Target, the KEOPS complex Pcc1-like subunit from Thermoprotei: MSYKALITLELDSGEEAKTVYEAILPEARNMPSERTRAFIIRDGKEIRLTVEADTSSSLRAALNSYLSWLSSIVKTVKYVREVETYGRKNTS

Starting nanobody, numbered sequentially along the chain: EVQLVESGGGLVQPGGSLRLSCAASGRISSDAVMGWFRQAPGQEREFVALIFWSNGFTDYSDSAKGRFTISRDNAKNTVYLQMNSLKPEDTGVYFCAAVTRSGIGFDYWGQGTQVTVSS

A model of the two together, with the target as the first chain:
Amino acid sequence: MSYKALITLELDSGEEAKTVYEAILPEARNMPSERTRAFIIRDGKEIRLTVEADTSSSLRAALNSYLSWLSSIVKTVKYVREVETYGRKNTS
Amino acid sequence: EVQLVESGGGLVQPGGSLRLSCAASGRISSDAVMGWFRQAPGQEREFVALIFWSNGFTDYSDSAKGRFTISRDNAKNTVYLQMNSLKPEDTGVYFCAAVTRSGIGFDYWGQGTQVTVSS
Repeated sequence: MSYKALITLELDSGEEAKTVYEAILPEARNMPSERTRAFIIRDGKEIRLTVEADTSSSLRAALNSYLSWLSSIVKTVKYVREVETYGRKNTS
Repeated sequence: EVQLVESGGGLVQPGGSLRLSCAASGRISSDAVMGWFRQAPGQEREFVALIFWSNGFTDYSDSAKGRFTISRDNAKNTVYLQMNSLKPEDTGVYFCAAVTRSGIGFDYWGQGTQVTVSS
């Protein structure tokens, strides 16, 4: 039997979630090809990650990698959006 | 190389039902994920449902839960979407999609089948 985890990340808006999702896709293509089964989709302001592995320890390792990576992307997107908002207020 | 062909779309009254089919030609690996997306005119394509080929696990969008059921027939390389209690908001082009190996995002898309829900 395989082990499976579903992680849901709810962002502040659908626009933010779309931006995060679109940033994920190019980075995912640069990751090493592994036997880890992972799948990411967006539904509104949610990003849903499904990970499947043969053992619980493999699942834990894969989750740590993907969550760390997703956290970095989310922080970057929030920082860029904050800078853009501040710049717009100062230029008007 | 995988080709996906959707069928089963049509015109139906609110409250009605439709069953969509997606036949896959070519090789489908045991680690494939298949799903359904829909797109109304002028809107982005949105997730409806997915199924893991290996074990049959499913996931649904909030709008589909309780009304739609995704299923598969391994022998026919076919995925189905049973749509019940249809609403005008469900109107759109329904696309079948697949990823045939472990990865992120869908690699293959069908051309779509029109679903219209109106009185």

All structures and binding outcomes here are computer predictions, not measurements.

## Mutant 1

The nanobody receives tyrosine in place of Asp59 (CDR2), which forms a salt bridge with target Arg48, and leucine in place of Ile104 (CDR3), which rests against target Ala28 and Ile40. Of the two, parent and mutant, the better predicted binder is the parent, which is kept. The mutant cannot be placed reliably on the target. Loss of the charge pair is a plausible cause, though leucine's different branching may contribute.

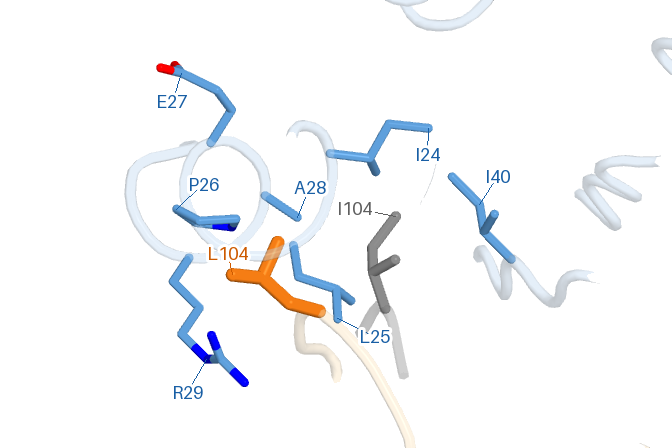
Leucine in place of Ile104, overlaid on the parent's pose near target Ala28 and Ile40, with the old side chain gray, the new one orange and target residues blue. Throughout, dashed lines are the polar contacts of just the one model drawn; the text follows the consensus of the predictions, so the two can differ.

## Mutant 2

Arginine goes in place of Phe57 (CDR2), which lies against target Lys4, and valine in place of Ile104, the neighbor of target Ala28 and Ile40. The mutant is predicted to be better able to bind and becomes the parent. Val104 contacts target Ala28, Arg29 and Ala38 and makes a backbone-to-backbone hydrogen bond with Ile40, while binder Asp107 gains a salt bridge to Arg29. Arg57 sits near the like charge of Lys4, so the gain may come from the smaller valine letting CDR3 settle closer.

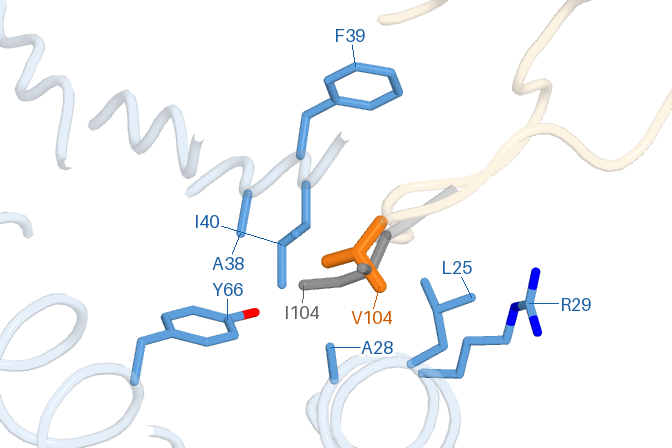
Valine in place of Ile104, with target Ala28, Arg29, Ala38 and Ile40.

## Mutant 3

CDR1 takes tyrosine in place of both Ser30, which has no stable contact, and Val33, which rests on target Phe39. So changed, the nanobody is expected to bind far less readily, and the parent stays. No dependable binding mode emerges. A large ring at position 33 may crowd Phe39, although Tyr30 cannot be excluded as the cause.

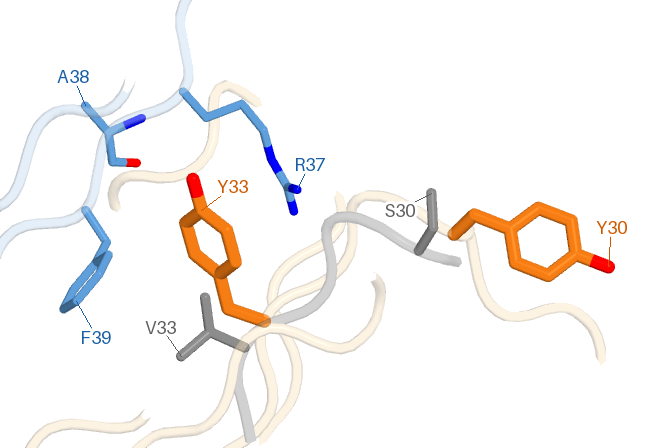
Tyrosines in place of Val33 and Ser30, with target Arg37, Ala38 and Phe39.

## Mutant 4

CDR3 takes serine in place of Gly103, which grazes target Ala38 and Phe39, and phenylalanine in place of Asp107, the salt-bridge partner of target Arg29. The parent is by far the better predicted binder of the two and is retained. The mutant's position is unresolved. It gives up both a charge pair and glycine's backbone freedom, and either could matter.

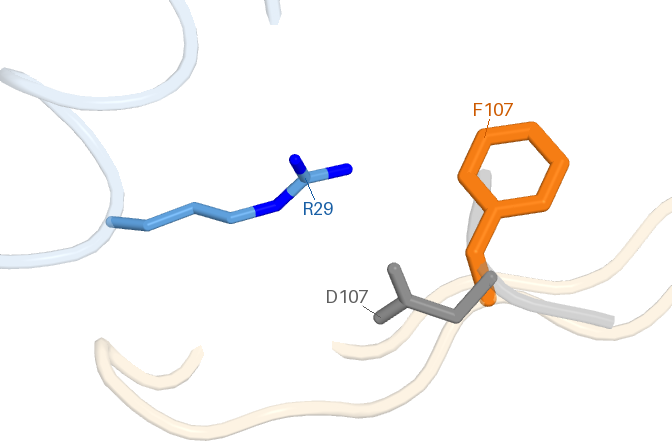
Phenylalanine in place of Asp107, overlaid on the parent's pose beside target Arg29.

## Mutant 5

Aspartate goes in place of Asn55 (CDR2), which has no lasting contact in this parent, and asparagine in place of Gly105 (CDR3), which brushes target Leu25 and Arg29. These replacements are predicted to leave the nanobody better able to bind, and both are carried forward. Asp55 pairs with target Lys4, and Asn105 lies against the helix residue Leu25. Binder Arg57 gains a salt bridge to target Glu52, while Asp107 loses its bridge to Arg29. Matched charges across the target's strands and added helix contact could both help.

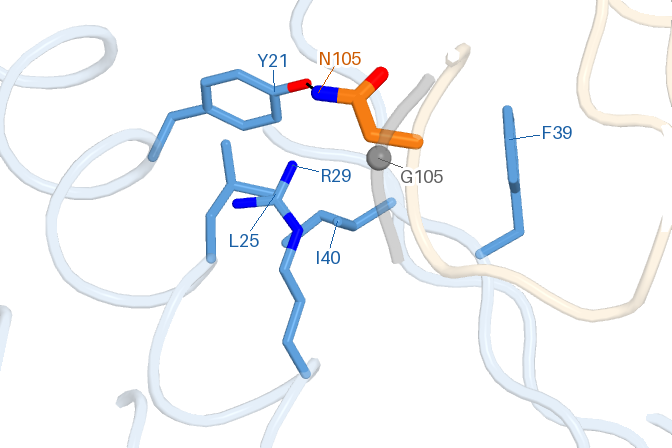
Asparagine in place of Gly105, with target Tyr21, Leu25 and Arg29.

## Mutant 6

This mutant has asparagine in place of Asp31 (CDR1), which has a backbone hydrogen bond with target Arg37, and proline in place of Arg101 (CDR3), which has no steady partner. The nanobody is expected to bind about as readily as before, and the parent is kept. Asn31 preserves the hydrogen bond, which evidently needs no negative charge, and Pro101 only skims Arg37. Framework Phe37 loses contact with target Ile41 at little apparent cost.

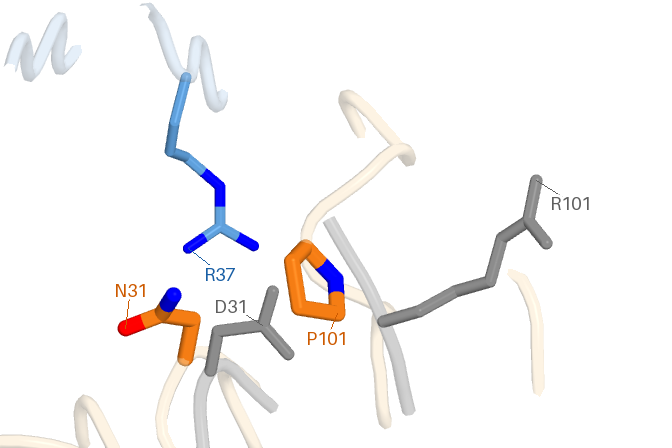
Asparagine in place of Asp31 and proline in place of Arg101, with target Arg37.

## Mutant 7

Glutamate goes in place of Asp55, which pairs with target Lys4, and phenylalanine in place of Ser102 (CDR3), which grazes target Arg37. Between parent and mutant, the prediction strongly favors the parent, which stands. Glu55 keeps the salt bridge, and Phe102 only brushes target Ser33. Binder Val104 loses its backbone bond to Ile40, and Arg57 its packing against Lys4. The ring may displace CDR3, or the longer acid may shift CDR2.

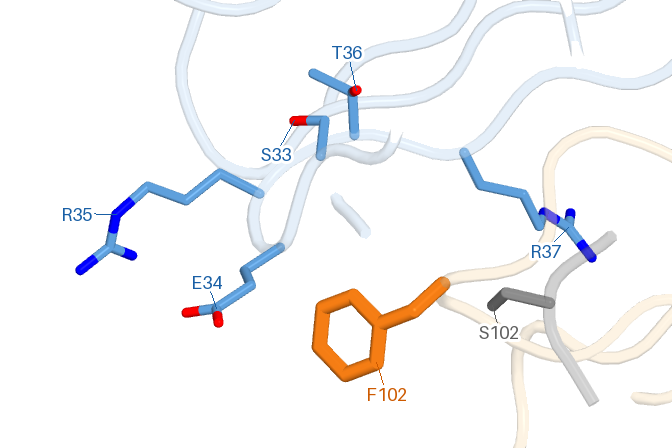
Phenylalanine in place of Ser102, with target Ser33 through Arg37.

## Mutant 8

CDR2 takes lysine in place of Leu50, which rests on target Phe39, and glutamine in place of Arg57, which lies along target Lys4 and pairs with Glu52. The mutant is predicted to be much less able to bind and is dropped. It finds no reliable placement, probably because a charge now faces a hydrophobic surface, a salt bridge is gone, or both.

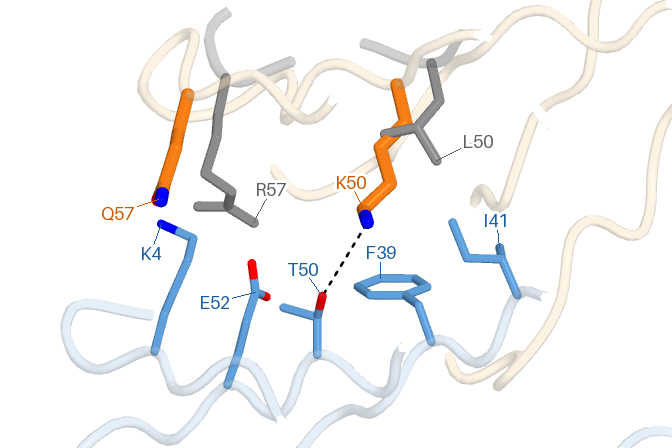
Glutamine in place of Arg57 and lysine in place of Leu50, with target Lys4, Phe39 and Glu52.

## Mutant 9

CDR3 takes valine in place of Asn105, which contacts target Leu25, and arginine in place of Phe106, which covers target Phe39 and Ile41. The nanobody is now expected to bind far less readily, so the parent remains. The complex is left uncertain. Arginine seems a poor match for this nonpolar patch, though the effect of Val105 is not separable.

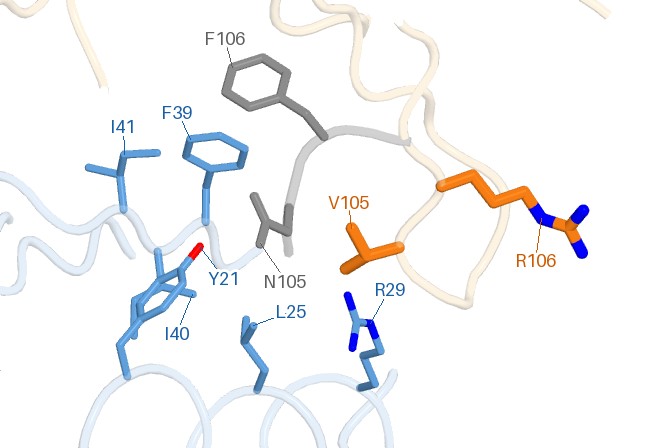
Valine in place of Asn105 and arginine in place of Phe106, overlaid on the parent's pose near target Leu25, Phe39 and Ile41.

## Mutant 10

Threonine goes in place of Asp59, the partner of target Arg48, and lysine in place of Arg101, which has no stable contact. Of the two designs, the parent is much the better predicted binder and is kept. Thr59 hardly reaches Arg48, and Lys101 finds no partner. Also lost are binder Glu44's salt bridge to Lys18, Arg57's packing against Lys4 and Val104's backbone bond to Ile40. Since position 101 tolerated proline, the missing Asp59 charge is the likelier cause.

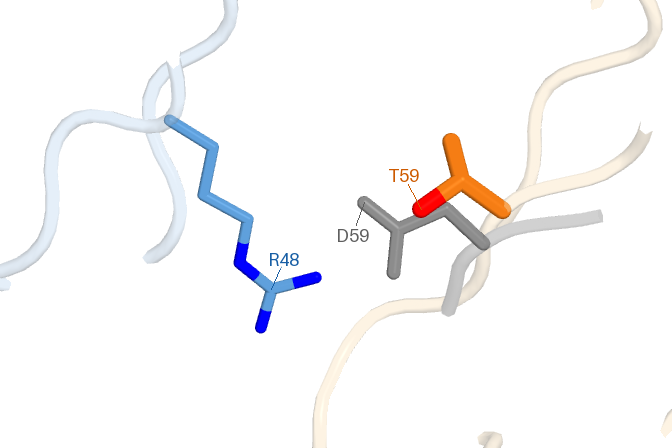
Threonine in place of Asp59, with target Arg48.

## Mutant 11

CDR2 takes methionine in place of Phe52, which sits against target Thr50, and proline in place of Asp59, which pairs with target Arg48. The mutant is predicted to be far less able to bind and is set aside. Met52 contacts target Phe39 instead, and Pro59 only grazes Arg48. Binder Val99 gains contact with target Arg37, but framework Phe37 leaves Ile41, Arg57 leaves Lys4, and Glu44 nears the like charge of target Glu22. The interface appears to shift, perhaps again for want of the Asp59 salt bridge.

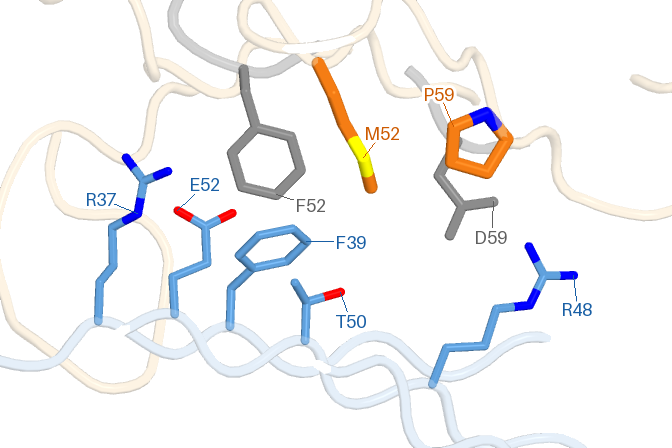
Methionine in place of Phe52 and proline in place of Asp59, with target Phe39, Arg48 and Thr50.

## Mutant 12

Alanine goes in place of Val33, which contacts target Phe39, and tryptophan in place of Phe106, which contacts target Phe39 and Ile41. With these, the nanobody is expected to bind much less readily, and the parent stays. Ala33 scarcely meets Phe39, and Trp106 only brushes Ile41. Binder Phe37, Arg57 and Val104 also lose interactions. Alanine may be too short for this patch, and tryptophan too bulky to seat on it.

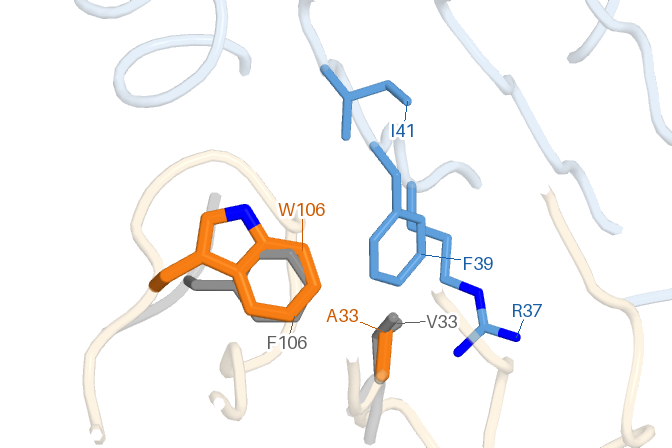
Tryptophan in place of Phe106 and alanine in place of Val33, with target Arg37, Phe39 and Ile41.

## Mutant 13

This mutant has tyrosine in place of Phe52, which rests on target Thr50, and methionine in place of Gly103, which skims target Arg37, Ala38 and Phe39. The better predicted binder, by a wide margin, is the parent, which is retained. Tyr52 makes only glancing contact with target Arg37, Phe39, Thr50 and Glu52, as does Met103 with Ala38 and Phe39. The added hydroxyl may unseat the ring, but the contacts do not fully explain so large a drop.

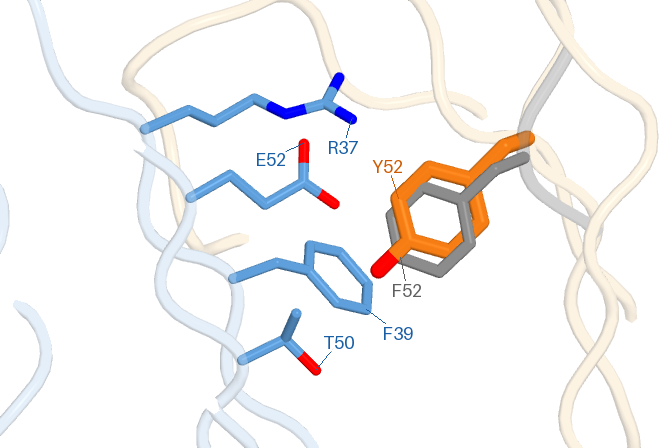
Tyrosine in place of Phe52, with target Arg37, Phe39, Thr50 and Glu52.

## Mutant 14

Arginine goes in place of Asp55, the partner of target Lys4, and phenylalanine in place of Ser102, which lightly contacts target Arg37. The mutant is predicted to be far less able to bind and is discarded. Arg55 merely grazes target Met1 and Ser2, and Phe102 has no stable contact. Binder Arg57 loses its salt bridge to Glu52, and framework Phe37 leaves Ile41. Charge reversal probably disrupts the CDR2 pairing, although Phe102, shared with mutant 7, is also suspect.

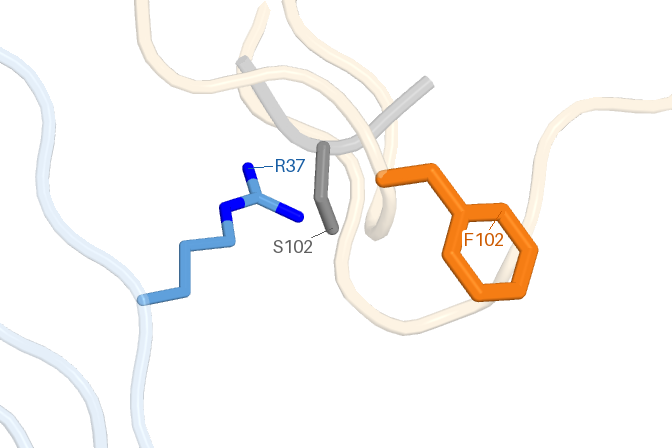
Phenylalanine in place of Ser102, with target Arg37.

## Mutant 15

CDR3 takes leucine in place of both Gly103, which brushes target Arg37 through Phe39, and Phe106, which covers target Phe39 and Ile41. The nanobody is now expected to bind far less readily, and the parent is kept. No trustworthy arrangement is found. Leucine at 106 is still hydrophobic but lacks the ring's broad face, while at 103 it may constrain the loop.

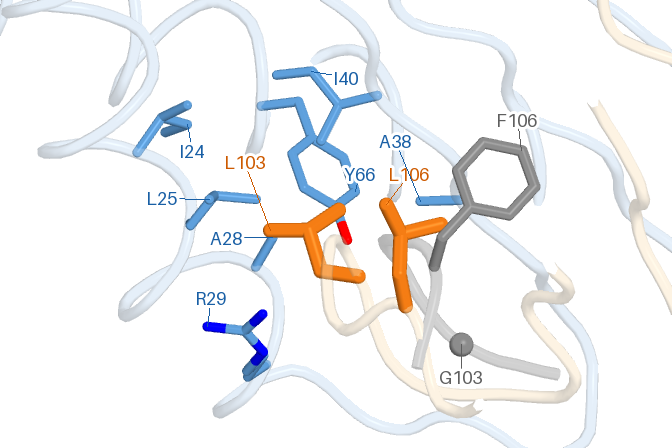
Leucines in place of Gly103 and Phe106, overlaid on the parent's pose near target Leu25, Ala28, Ala38 and Ile40.

## Mutant 16

Arginine goes in place of Gly103, next to target Arg37, again with leucine in place of Phe106 over target Phe39 and Ile41. Of the two, the parent is far the better predicted binder and remains. This mutant also has no settled position. The shared Leu106 may be responsible, but both mutants lose the glycine too, and Arg103 could repel Arg37.

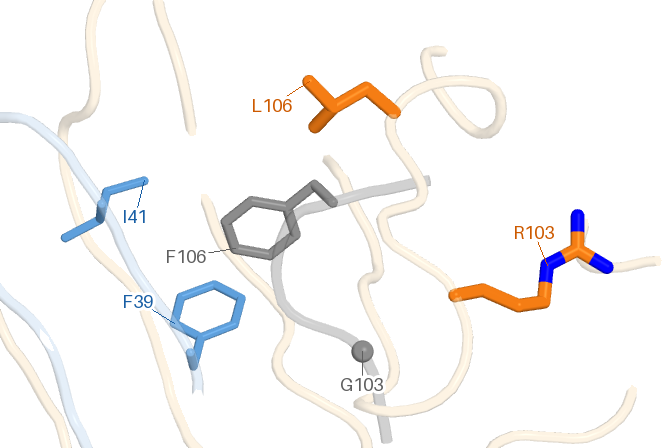
Leucine in place of Phe106 and arginine in place of Gly103, overlaid on the parent's pose near target Phe39 and Ile41.

## Mutant 17

Isoleucine goes in place of Val33 (CDR1) and threonine in place of Val99 (CDR3), where both valines rest on target Phe39. The mutant is predicted to be better able to bind and becomes the parent. Ile33 reaches target Arg37 as well as Phe39, Thr99 keeps the Phe39 contact, and binder Gly103 gains a backbone hydrogen bond to Arg37. Isoleucine may fill space that alanine and valine leave open without tyrosine's bulk, though the similarly shaped but more polar threonine at 99 could share the credit.

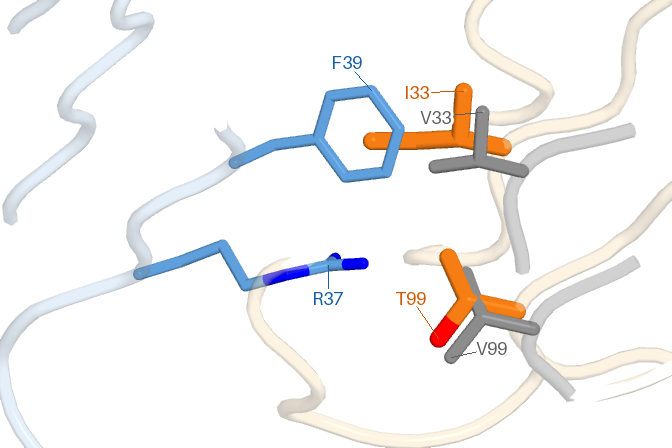
Isoleucine in place of Val33 and threonine in place of Val99, with target Arg37 and Phe39.

## Mutant 18

Glutamate goes in place of Arg57, which lies along target Lys4 and pairs with Glu52, and leucine in place of Ser102, which grazes target Arg37. So altered, the nanobody is expected to bind less readily, and the parent stands. Glu57 forms a salt bridge with Lys4, and Leu102 lies against Arg37. However, the Glu52 pairing is gone, as are the hydrogen bonds from binder Gly103 to Arg37 and Asn105 to Arg29. With binder Asp55 already serving Lys4, another acid may add little.

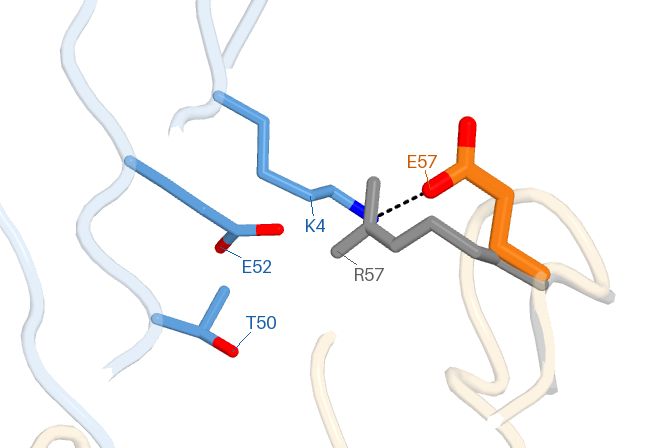
Glutamate in place of Arg57, with target Lys4, Thr50 and Glu52.

## Mutant 19

CDR3 takes methionine in place of Gly103, whose backbone bonds to target Arg37, and glycine in place of Val104, which contacts target Ala28 and Ala38 and bonds to the Ile40 backbone. The parent is the better predicted binder of the two and is kept. Met103 lies against target Ala28, Ala38 and Ile40, with a backbone bond to Ala38, and Gly104 hydrogen-bonds to target Tyr21. Binder Leu50 and Phe52 gain contacts, but Thr99 and Asn105 lose theirs, and Asp55 nears the like charge of target Glu52. Methionine seems to take over valine's site at the cost of rearranging the loop.

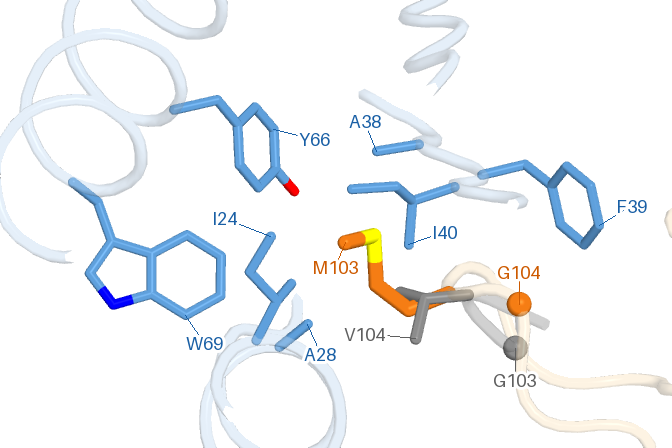
Methionine in place of Gly103 and glycine in place of Val104, with target Ala28, Ala38 and Ile40.

## The final design

The best design overall is mutant 17: EVQLVESGGGLVQPGGSLRLSCAASGRISSDAIMGWFRQAPGQEREFVALIFWSDGRTDYSDSAKGRFTISRDNAKNTVYLQMNSLKPEDTGVYFCAATTRSGVNFDYWGQGTQVTVSS

It carries Ile33, Asp55, Arg57, Thr99, Val104 and Asn105. It is predicted to bind far better than the starting nanobody, with moderate confidence in the modelled interface.

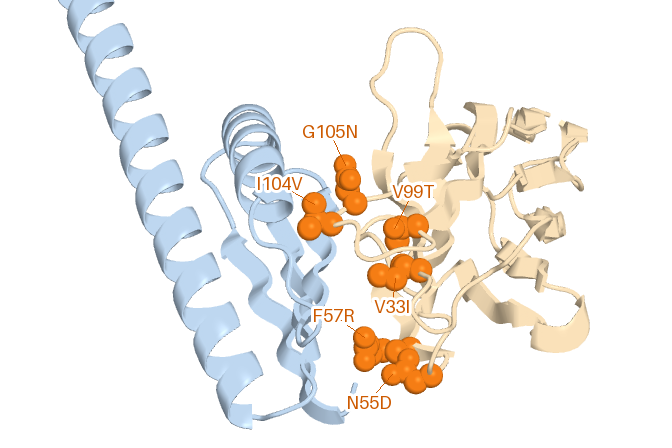
The final complex, with the target pale blue, the nanobody pale orange and side chains that differ from the start as orange spheres.

## What the predictions favor

Because replacements came in pairs, single-position preferences are inferences. The predictions favor closely fitted, uncharged side chains over target Phe39 and Ile41: isoleucine at binder position 33, threonine or valine at 99 and phenylalanine at 106, supported by framework Phe37 and Phe47. Binder Phe52 suits target Thr50.

In CDR3, they favor a small residue at 102, glycine at 103 bonding to target Arg37, and a compact valine at 104 against Ala28 and Ala38, its backbone paired with Ile40. Asparagine at 105 meets the helix at Leu25 and Arg29.

Around this core, they favor complementary charges: binder Asp55 with target Lys4, Arg57 with Glu52, Asp59 and Asp62 with Arg48, and Glu44 with Lys18 and Arg42. Binder positions 31 and 101 appear tolerant. The changes to avoid are removing the acid at 59, placing a positive charge at 50 or 55, adding bulk at 102 or 103, putting tyrosine or alanine at 33, and replacing the phenylalanine at 52 or 106.